Fitting a minibinder to a SUKH-4 immunity protein

Greasy side chains, charged groups and exposed loop backbone lie close together at this site on the SUKH-4 immunity protein of a Virgisporangium ochraceum toxin-antitoxin system. A binder has to cover the nonpolar patches without leaving buried polar groups short of partners. All structures and binding changes here were computed from predicted interfaces, not measured.

The target sequence: MSLSRDCRWSRTRAYCPAGAHICRCARVREAAVVTHIELQAAFGNDPIRTMPGRVAEQYVSRLHDRRILTEVGLPESLLEILFFSDLGTGTPTTVGDLLHDPRLPGDIVIANGLGGLACLSAQDGTVYWHRPGDERSLGLVNSSLDHFVACLHRIWLHLRDLDLEYGEYDRESPAELGRELRRIAADVHDVDPPSFDSPVRYRQTVVFHALRYLVQE

The starting 88-residue minibinder: MYIFIFIKNMNKEELIEVLDSMINRAKEFAIAHGISSEDKPFLDFVSRFEKLLEKLKSSEDMSEEELEKLKDEVMEIIKKFEKFRKEI

This is the structural model for those sequences.
Amino acid sequence: MSLSRDCRWSRTRAYCPAGAHICRCARVREAAVVTHIELQAAFGNDPIRTMPGRVAEQYVSRLHDRRILTEVGLPESLLEILFFSDLGTGTPTTVGDLLHDPRLPGDIVIANGLGGLACLSAQDGTVYWHRPGDERSLGLVNSSLDHFVACLHRIWLHLRDLDLEYGEYDRESPAELGRELRRIAADVHDVDPPSFDSPVRYRQTVVFHALRYLVQE
Amino acid sequence: MYIFIFIKNMNKEELIEVLDSMINRAKEFAIAHGISSEDKPFLDFVSRFEKLLEKLKSSEDMSEEELEKLKDEVMEIIKKFEKFRKEI
């Protein structure tokens, strides 16, 4: 039995203990869906872009993912540290096209930054991280696209509340920075607990970049 | 742009990550807009990012002055790329 793919790569797919009912934690997580209106309100003047229905039907294999991309959408960026794919423009970028690797059919790039890519798996709907040329970089970002958007929403609300207006922000003490990082981590964990078992810590890296550089100078 | 504030405070390894991301962003933009891989303005942006990336990776003992000069070049190319992107 191979341990290299299903056991290692799928460790973030929480094994639900056997029982008569579908995993109850999955149902609780489904209640965390963010709407387009909520996301747009959080990002203000930064437009939340959605994928046209025809494009989603042609390029996005999973119905759940089509719904999120067409009905919720993504912003342009998170503080220009992480850039999201422009869902409203042209053909979606596949991981295979971007990396010249046709063995990755249907996986869509949904974000780019920090030297790597956040990708939507056509196979199981997970969002995973990949740095081209570094096989060790592969790992879970989020259990699904709606978890990804919910985490993004929570992260942005915290960052926005830190009053990130340039020229008005004084240095934060290390203790205050640490407290805010723990609050963000707790919210993200609440939304998508399996994402914290991943060796890839893109959310912590994005938040560290934002907080570290914005509180310096 | 927020990214310029971040770039000013980056070390060499972080600037490498920015360049990798900008190259990927340029390629994604080209795919999304059907821009030919032979389009010369587009090739120029990728080539300029790649040249800066090689300079960063090839120097073990980069002086602070050299790093600051490279940061200025990265910010200038990003600025021009964003202008090019918005014209399309």
């Amino acid at each position: 039995m191979s341990l290299s793919r299903d056991c290692r790569w799928s460790r973030t797919r929480a094994y639900c203990p056997a029982g008569a009912h579908i995993c109850r934690c999955a149902r609780v997580r489904e209640a965390a869906v963010v709407t387009h209106i909520e996301l747009q309100a959080a990002f203000g003047n930064d437009p939340i872009r959605t994928m046209p229905g025809r494009v989603a039907e042609q390029y996005v294999s999973r119905l759940h993912d089509r719904r999120i991309l067409t009905e919720v959408g993504l912003p342009e960026s998170l503080l220009e540290i992480l850039f999201f794919s422009d869902l409203g423009t042209g053909t979606p970028t596949t991981v295979g096209d971007l990396l010249h690797d046709p063995r990755l059919p249907g996986d869509i790039v949904i974000a780019n930054g920090l030297g790597g890519l956040a990708c939507l798996s056509a196979q199981d709907g997970t969002v995973y991280w990949h740095r081209p040329g570094d096989e060790r970089s592969l790992g879970l970002v989020n259990s699904s696209l709606d978890h990804f958007v919910a985490c993004l929403h929570r992260i942005w609300l915290h960052l926005r509340d830190l009053d990130l207006e340039y020229g008005e922000y004084d240095r934060e003490s290390p203790a205050e920075l640490g407290r805010e990082l723990r609050r963000i981590a707790a919210d993200v964990h609440d939304v998508d607990p399996p994402s914290f078992d991943s060796p890839v810590r893109y959310r912590q890296t994005v938040v560290f970049h934002a907080l570290r550089y914005l509180v310096q100078e | 742009m927020y990214i310029f504030i971040f770039i000013k405070n980056m070390n060499k390894e972080e600037l490498i990550e920015v360049l990798d991301s900008m190259i990927n962003r340029a390629k994604e933009f080209a795919i999304a807009h059907g821009i030919s891989s032979e389009d010369k303005p587009f090739l120029d942006f990728v080539s300029r990012f790649e040249k800066l990336l090689e300079k960063l990776k090839s120097s073990e003992d980069m002086s602070e002055e050299e790093l600051e000069k490279l940061k200025d070049e990265v910010m200038e190319i990003i600025k021009k790329f964003e202008k090019f992107r918005k014209e399309i």

The first design combined p.Glu14Asp and p.Glu17Phe in the binder's second helix. Glu14 had formed a salt bridge with target Arg212, while Glu17 paired with target Arg131 and lay against Leu114 and Gly115. Computed binding held level, so the start remained the running best. Asp14 hydrogen-bonded to target Tyr213, and Phe17 rested on the glutamate's former neighbors, perhaps compensating for the lost charge pairs.

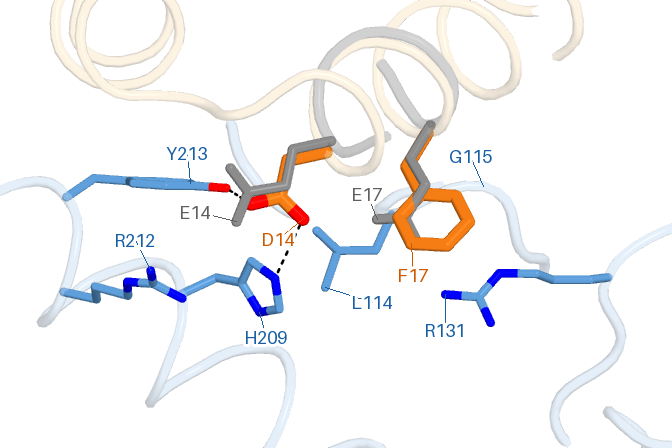
Edits p.Glu14Asp and p.Glu17Phe near target Arg131, Arg212 and Tyr213, with old side chains gray, new ones orange and target residues blue. Throughout, dashed lines are the polar contacts of just the one model drawn; the text follows the consensus of the predictions, so the two can differ.

Next, p.Glu14Asp came with p.Phe6Val in the first helix, where Phe6 had touched target Leu79, Ile81, Ala210 and Tyr213. Predicted affinity was lower. Asp14 again traded Arg212 for Tyr213, while Val6 reached target Leu214 but lost Leu79 and Ala210. Valine probably covered this nonpolar patch less fully.

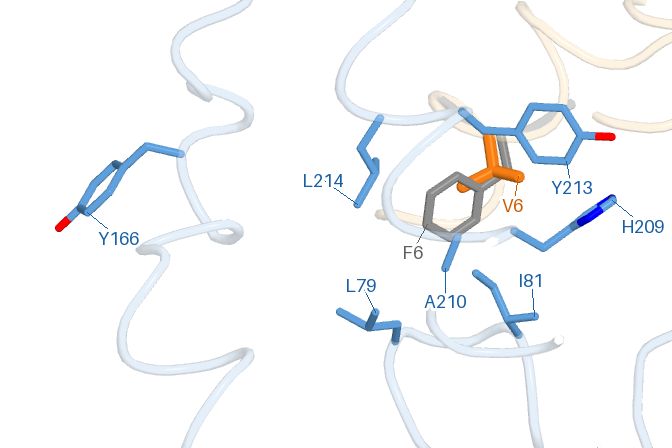
Edit p.Phe6Val among target Leu79, Ile81, Ala210 and Tyr213.

Another design replaced the same ring through p.Phe6Arg and added p.Glu28Lys in the second helix, where Glu28 had hydrogen-bonded to target Ser85 and touched Thr93. Computed binding went down sharply. No reliable placement emerged for the binder. Positive charge near nonpolar surfaces may have been costly, but neither edit could be blamed separately.

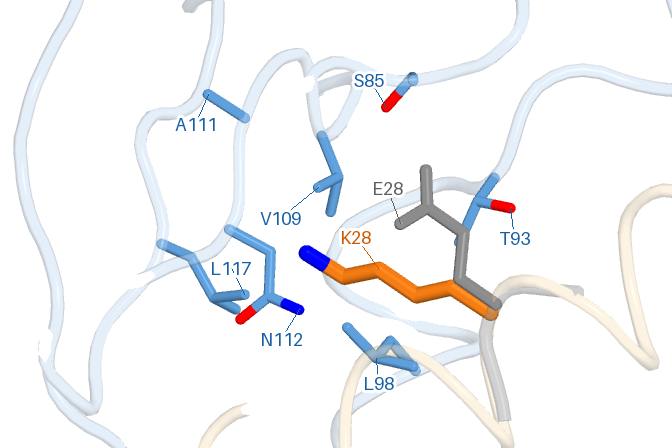
Edit p.Glu28Lys, overlaid on the earlier pose, near target Ser85, Thr93 and Leu98.

The edit p.Arg25Gln changed a second-helix arginine that paired with target Glu76 and leaned on Phe83. It was predicted to be severely damaging. Gln25 touched target Phe83 and Asn112, but Glu76 lost its salt bridges to both this position and binder Arg85, suggesting an electrostatic cost.

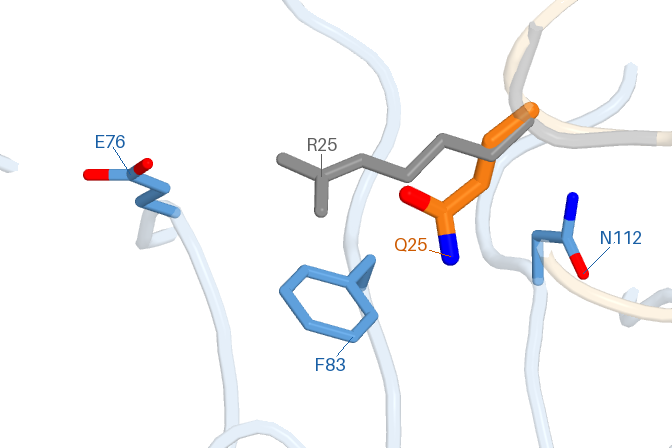
Edit p.Arg25Gln beside target Glu76, Phe83 and Asn112.

One helical turn away, p.Ser21Thr altered a serine that touched target Gly113 and hydrogen-bonded to Asn112 and the backbone of Leu114 and Gly115. Computed binding went up, making this the running best. Thr21 kept the bonds to Leu114 and Gly115 and nestled against target Phe83 and Asn112, so its extra methyl group probably filled spare room. Elsewhere, binder Ala32 gained a backbone hydrogen bond with target Thr91, while Arg25 lost its salt bridge.

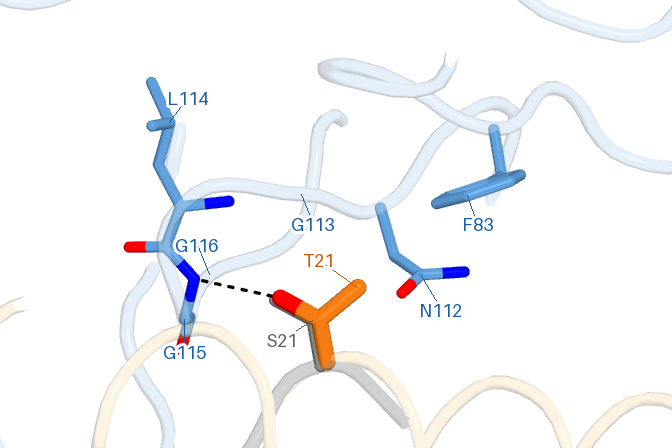
Edit p.Ser21Thr with target Phe83 and Asn112 through Gly116.

With Thr21 carried forward, p.Lys27Arg and p.Ile31Leu changed two second-helix residues that touched target Leu98, with Ile31 also meeting Thr93 and Asp97. The pair was predicted to be tolerated but was not kept. Arg27 only grazed Leu98, and Leu31 retained Asp97 and Leu98, so similar chemistry apparently sufficed.

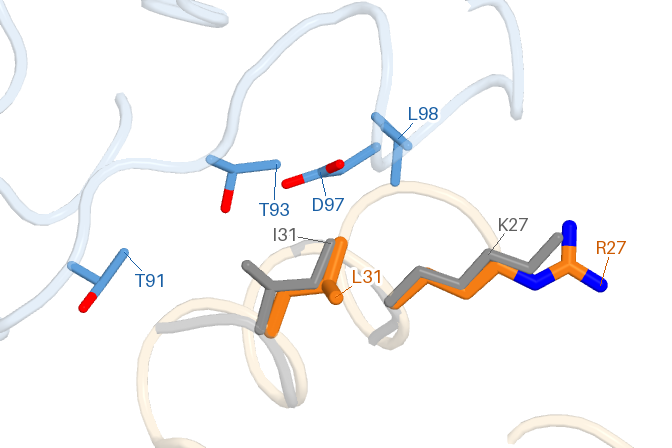
Edits p.Lys27Arg and p.Ile31Leu near target Thr93, Asp97 and Leu98.

Then p.Glu14Asp was tried alone, shortening the binder's partner for target Arg212. Predicted affinity was about the same, and the running best stood. A hydrogen bond to target Tyr213 replaced the salt bridge. This seemingly even trade pointed to Val6 as the likelier cause of the second design's decline.

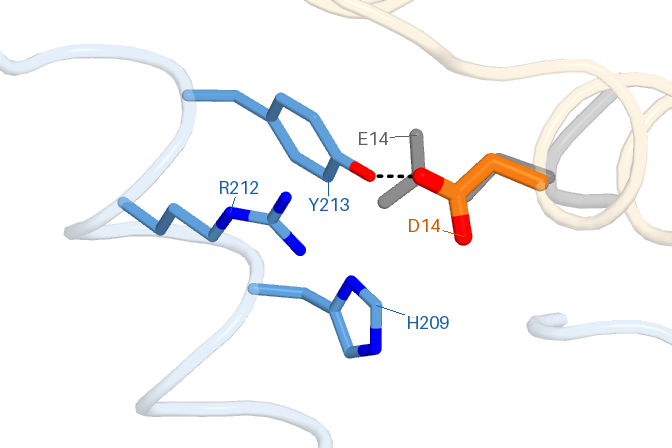
Edit p.Glu14Asp beside target His209, Arg212 and Tyr213.

In the binder's fourth helix, p.Glu68Asp shortened a residue with no lasting target contact. Computed binding was essentially unchanged, and the edit was dropped. Aspartate found no partner either, as expected away from the interface.

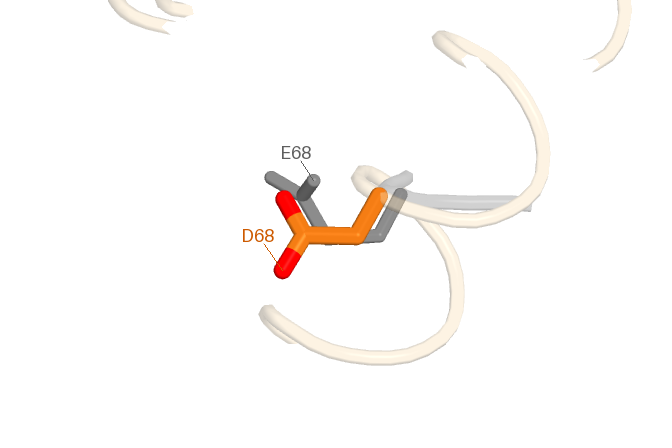
Edit p.Glu68Asp, with no target residue close enough to draw.

The edit p.Arg25Ser returned to the binder's arginine, which now simply rested on target Phe83. Predicted affinity was lower. Ser25 lost Phe83 and merely brushed target Asn112. Binder Asn24 gained a hydrogen bond to Asn112, but the links from Ala32 to target Thr91 and from Arg85 to target Glu76 disappeared. Arginine seemed to offer more than its own salt bridge.

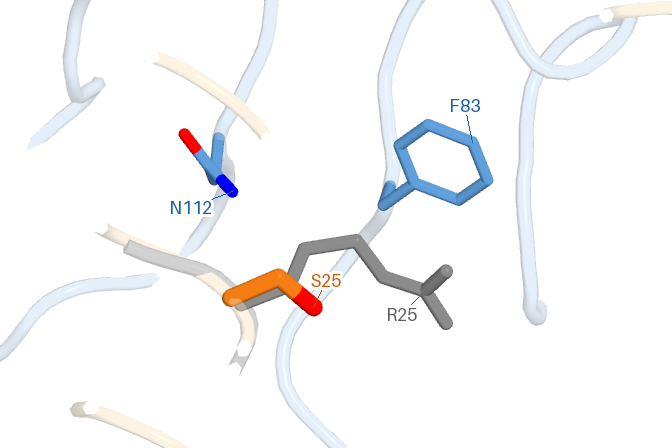
Edit p.Arg25Ser near target Phe83 and Asn112.

With p.Glu28Gln, the binder residue lying against target Ser85 and Thr93 lost its charge. The edit was predicted to be tolerated, leaving the running best in place. Gln28 still hydrogen-bonded to Ser85 and touched Thr93, suggesting that the charge was dispensable.

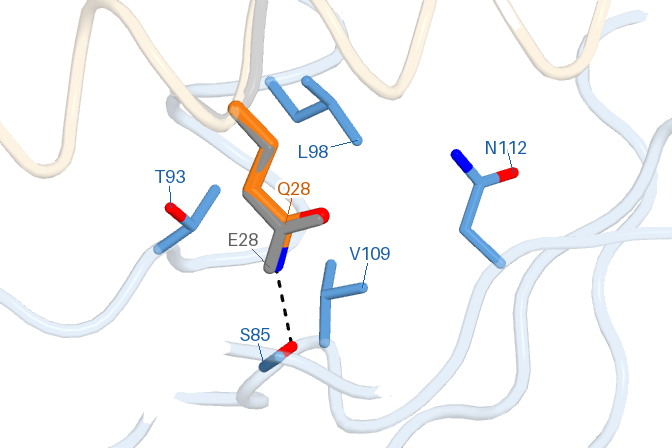
Edit p.Glu28Gln beside target Ser85 and Thr93.

The following design joined p.Glu14Asp to p.Arg25Asn, changing the binder's contacts with target Arg212 and Phe83, respectively. Computed binding went down steeply. Asp14 bonded to target Tyr213, and Asn25 touched Phe83 and bonded to Asn112, but the binder shifted and Thr21 lost its hydrogen bonds to target Leu114 and Gly115. Since Asp14 alone had been neutral, Asn25 was the likely cause.

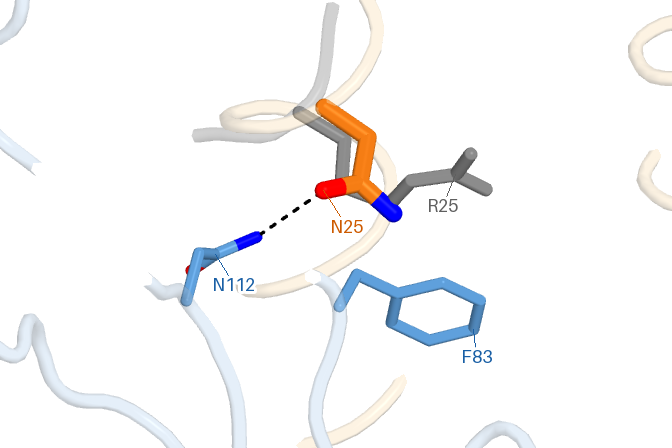
Edit p.Arg25Asn with target Phe83 and Asn112.

Next came p.Asn9Arg and p.Glu28Met. Asn9, in the first helix, had only skimmed target Gln216, while Glu28 met Ser85 and Thr93. The pair was predicted to be advantageous and joined Thr21 in the running best. Arg9 made glancing contact with target Arg212 and Gln216. Met28 gave up the hydrogen bond but spread across target Ser85, Thr93, Leu98, Val109 and Asn112, and binder Arg25 regained Glu76. Methionine's flexible, nonpolar chain was a plausible explanation, though neither edit was tested alone.

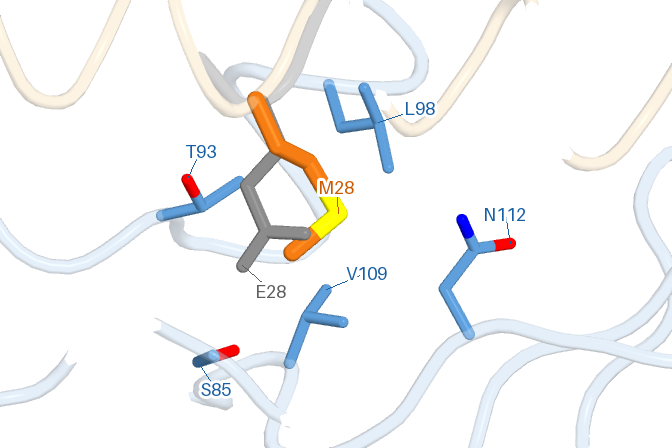
Edit p.Glu28Met among target Ser85, Thr93, Leu98, Val109 and Asn112.

From there, p.Thr21Ala and p.Met28Phe replaced that methionine and the threonine holding target Phe83 and the Asn112 to Gly115 stretch. Predicted affinity was far lower. Ala21 kept only its backbone bond to Asn112, while Phe28 gained target Leu117 but lost Ser85 and Val109. Losing threonine's hydroxyl and methyl groups probably contributed.

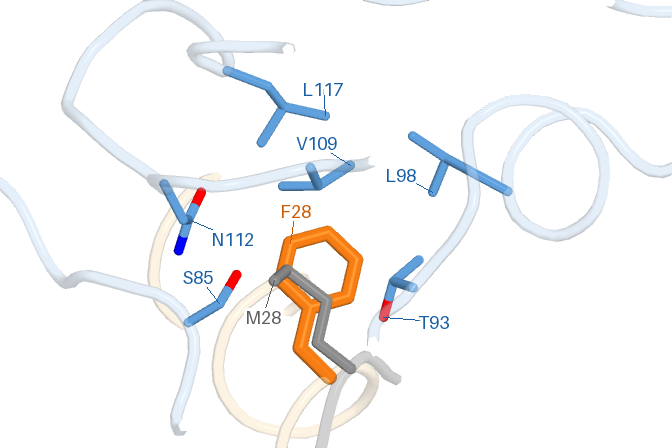
Edit p.Met28Phe, from the paired design, near target Thr93, Leu98 and Leu117.

On its own, p.Met28Phe again replaced the methionine spanning target Ser85, Leu98 and Val109. Computed binding went down, though less than with Ala21 included. Phe28 kept Val109 and reached Leu117 but lost Ser85, and binder Thr21 lost its bonds to the target loop. The rigid ring may have nudged the helix out of place.

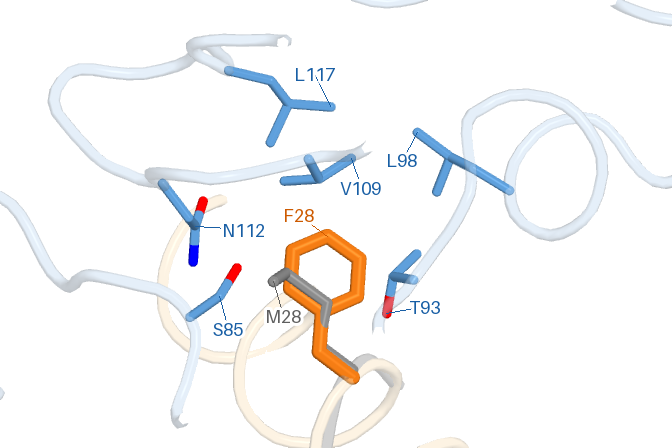
Edit p.Met28Phe among target Ser85, Leu98, Val109 and Leu117.

The edits p.Arg9Ser and p.Arg25Leu replaced two binder arginines, one grazing target Arg212 and Gln216, the other engaging Glu76 and Phe83. Together they were predicted to be severely damaging. No dependable pose emerged, so contacts could not explain the result, although earlier designs cast suspicion on losing Arg25.

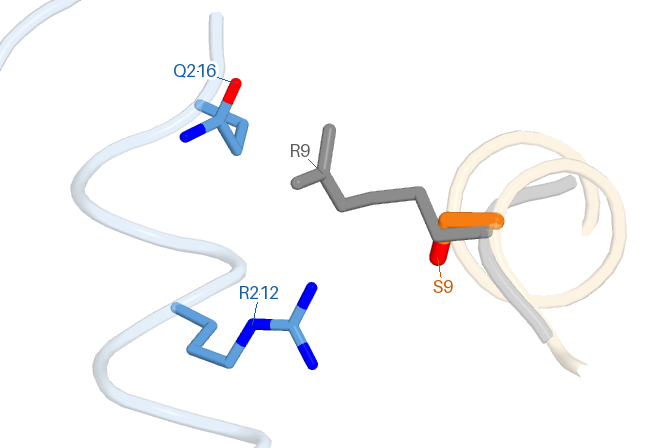
Edit p.Arg9Ser, overlaid on the earlier pose, near target Arg212 and Gln216.

The best design overall carried p.Asn9Arg, p.Ser21Thr and p.Glu28Met, and its predicted affinity was higher than the start's.

Its sequence: MYIFIFIKRMNKEELIEVLDTMINRAKMFAIAHGISSEDKPFLDFVSRFEKLLEKLKSSEDMSEEELEKLKDEVMEIIKKFEKFRKEI

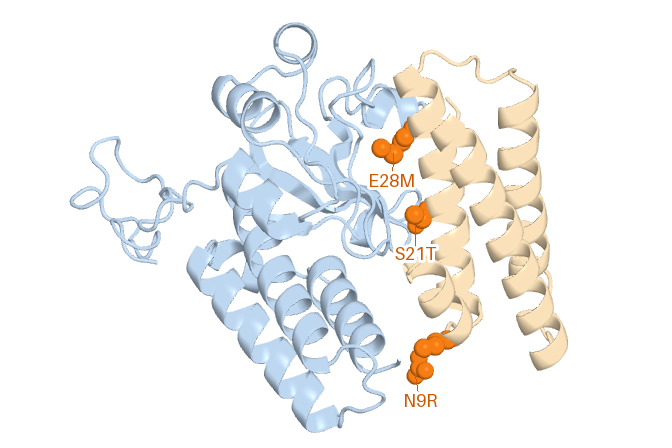
The final complex, with the target pale blue, the binder pale orange and side chains differing from the start as orange spheres.

The predictions favored a binder built around three second-helix positions. Position 21 suited threonine, which hydrogen-bonded to the target's loop backbone while touching Phe83. Position 25 called for arginine, long enough to lie on target Phe83 and charged to complement Glu76. Position 28 accepted glutamate or glutamine, but the best design placed flexible methionine against target Leu98 and Val109. Nearer the binder's N-terminus, Phe6 was preferred beside target Ile81, and the first three residues, never edited, held target Glu80.

Binder positions 14, 17, 27 and 31 tolerated the replacements tried. The predictions argued against replacing Arg25, trimming Thr21 to alanine or putting phenylalanine at 28 and, less certainly, against shrinking Phe6 or placing positive charges at both 6 and 28.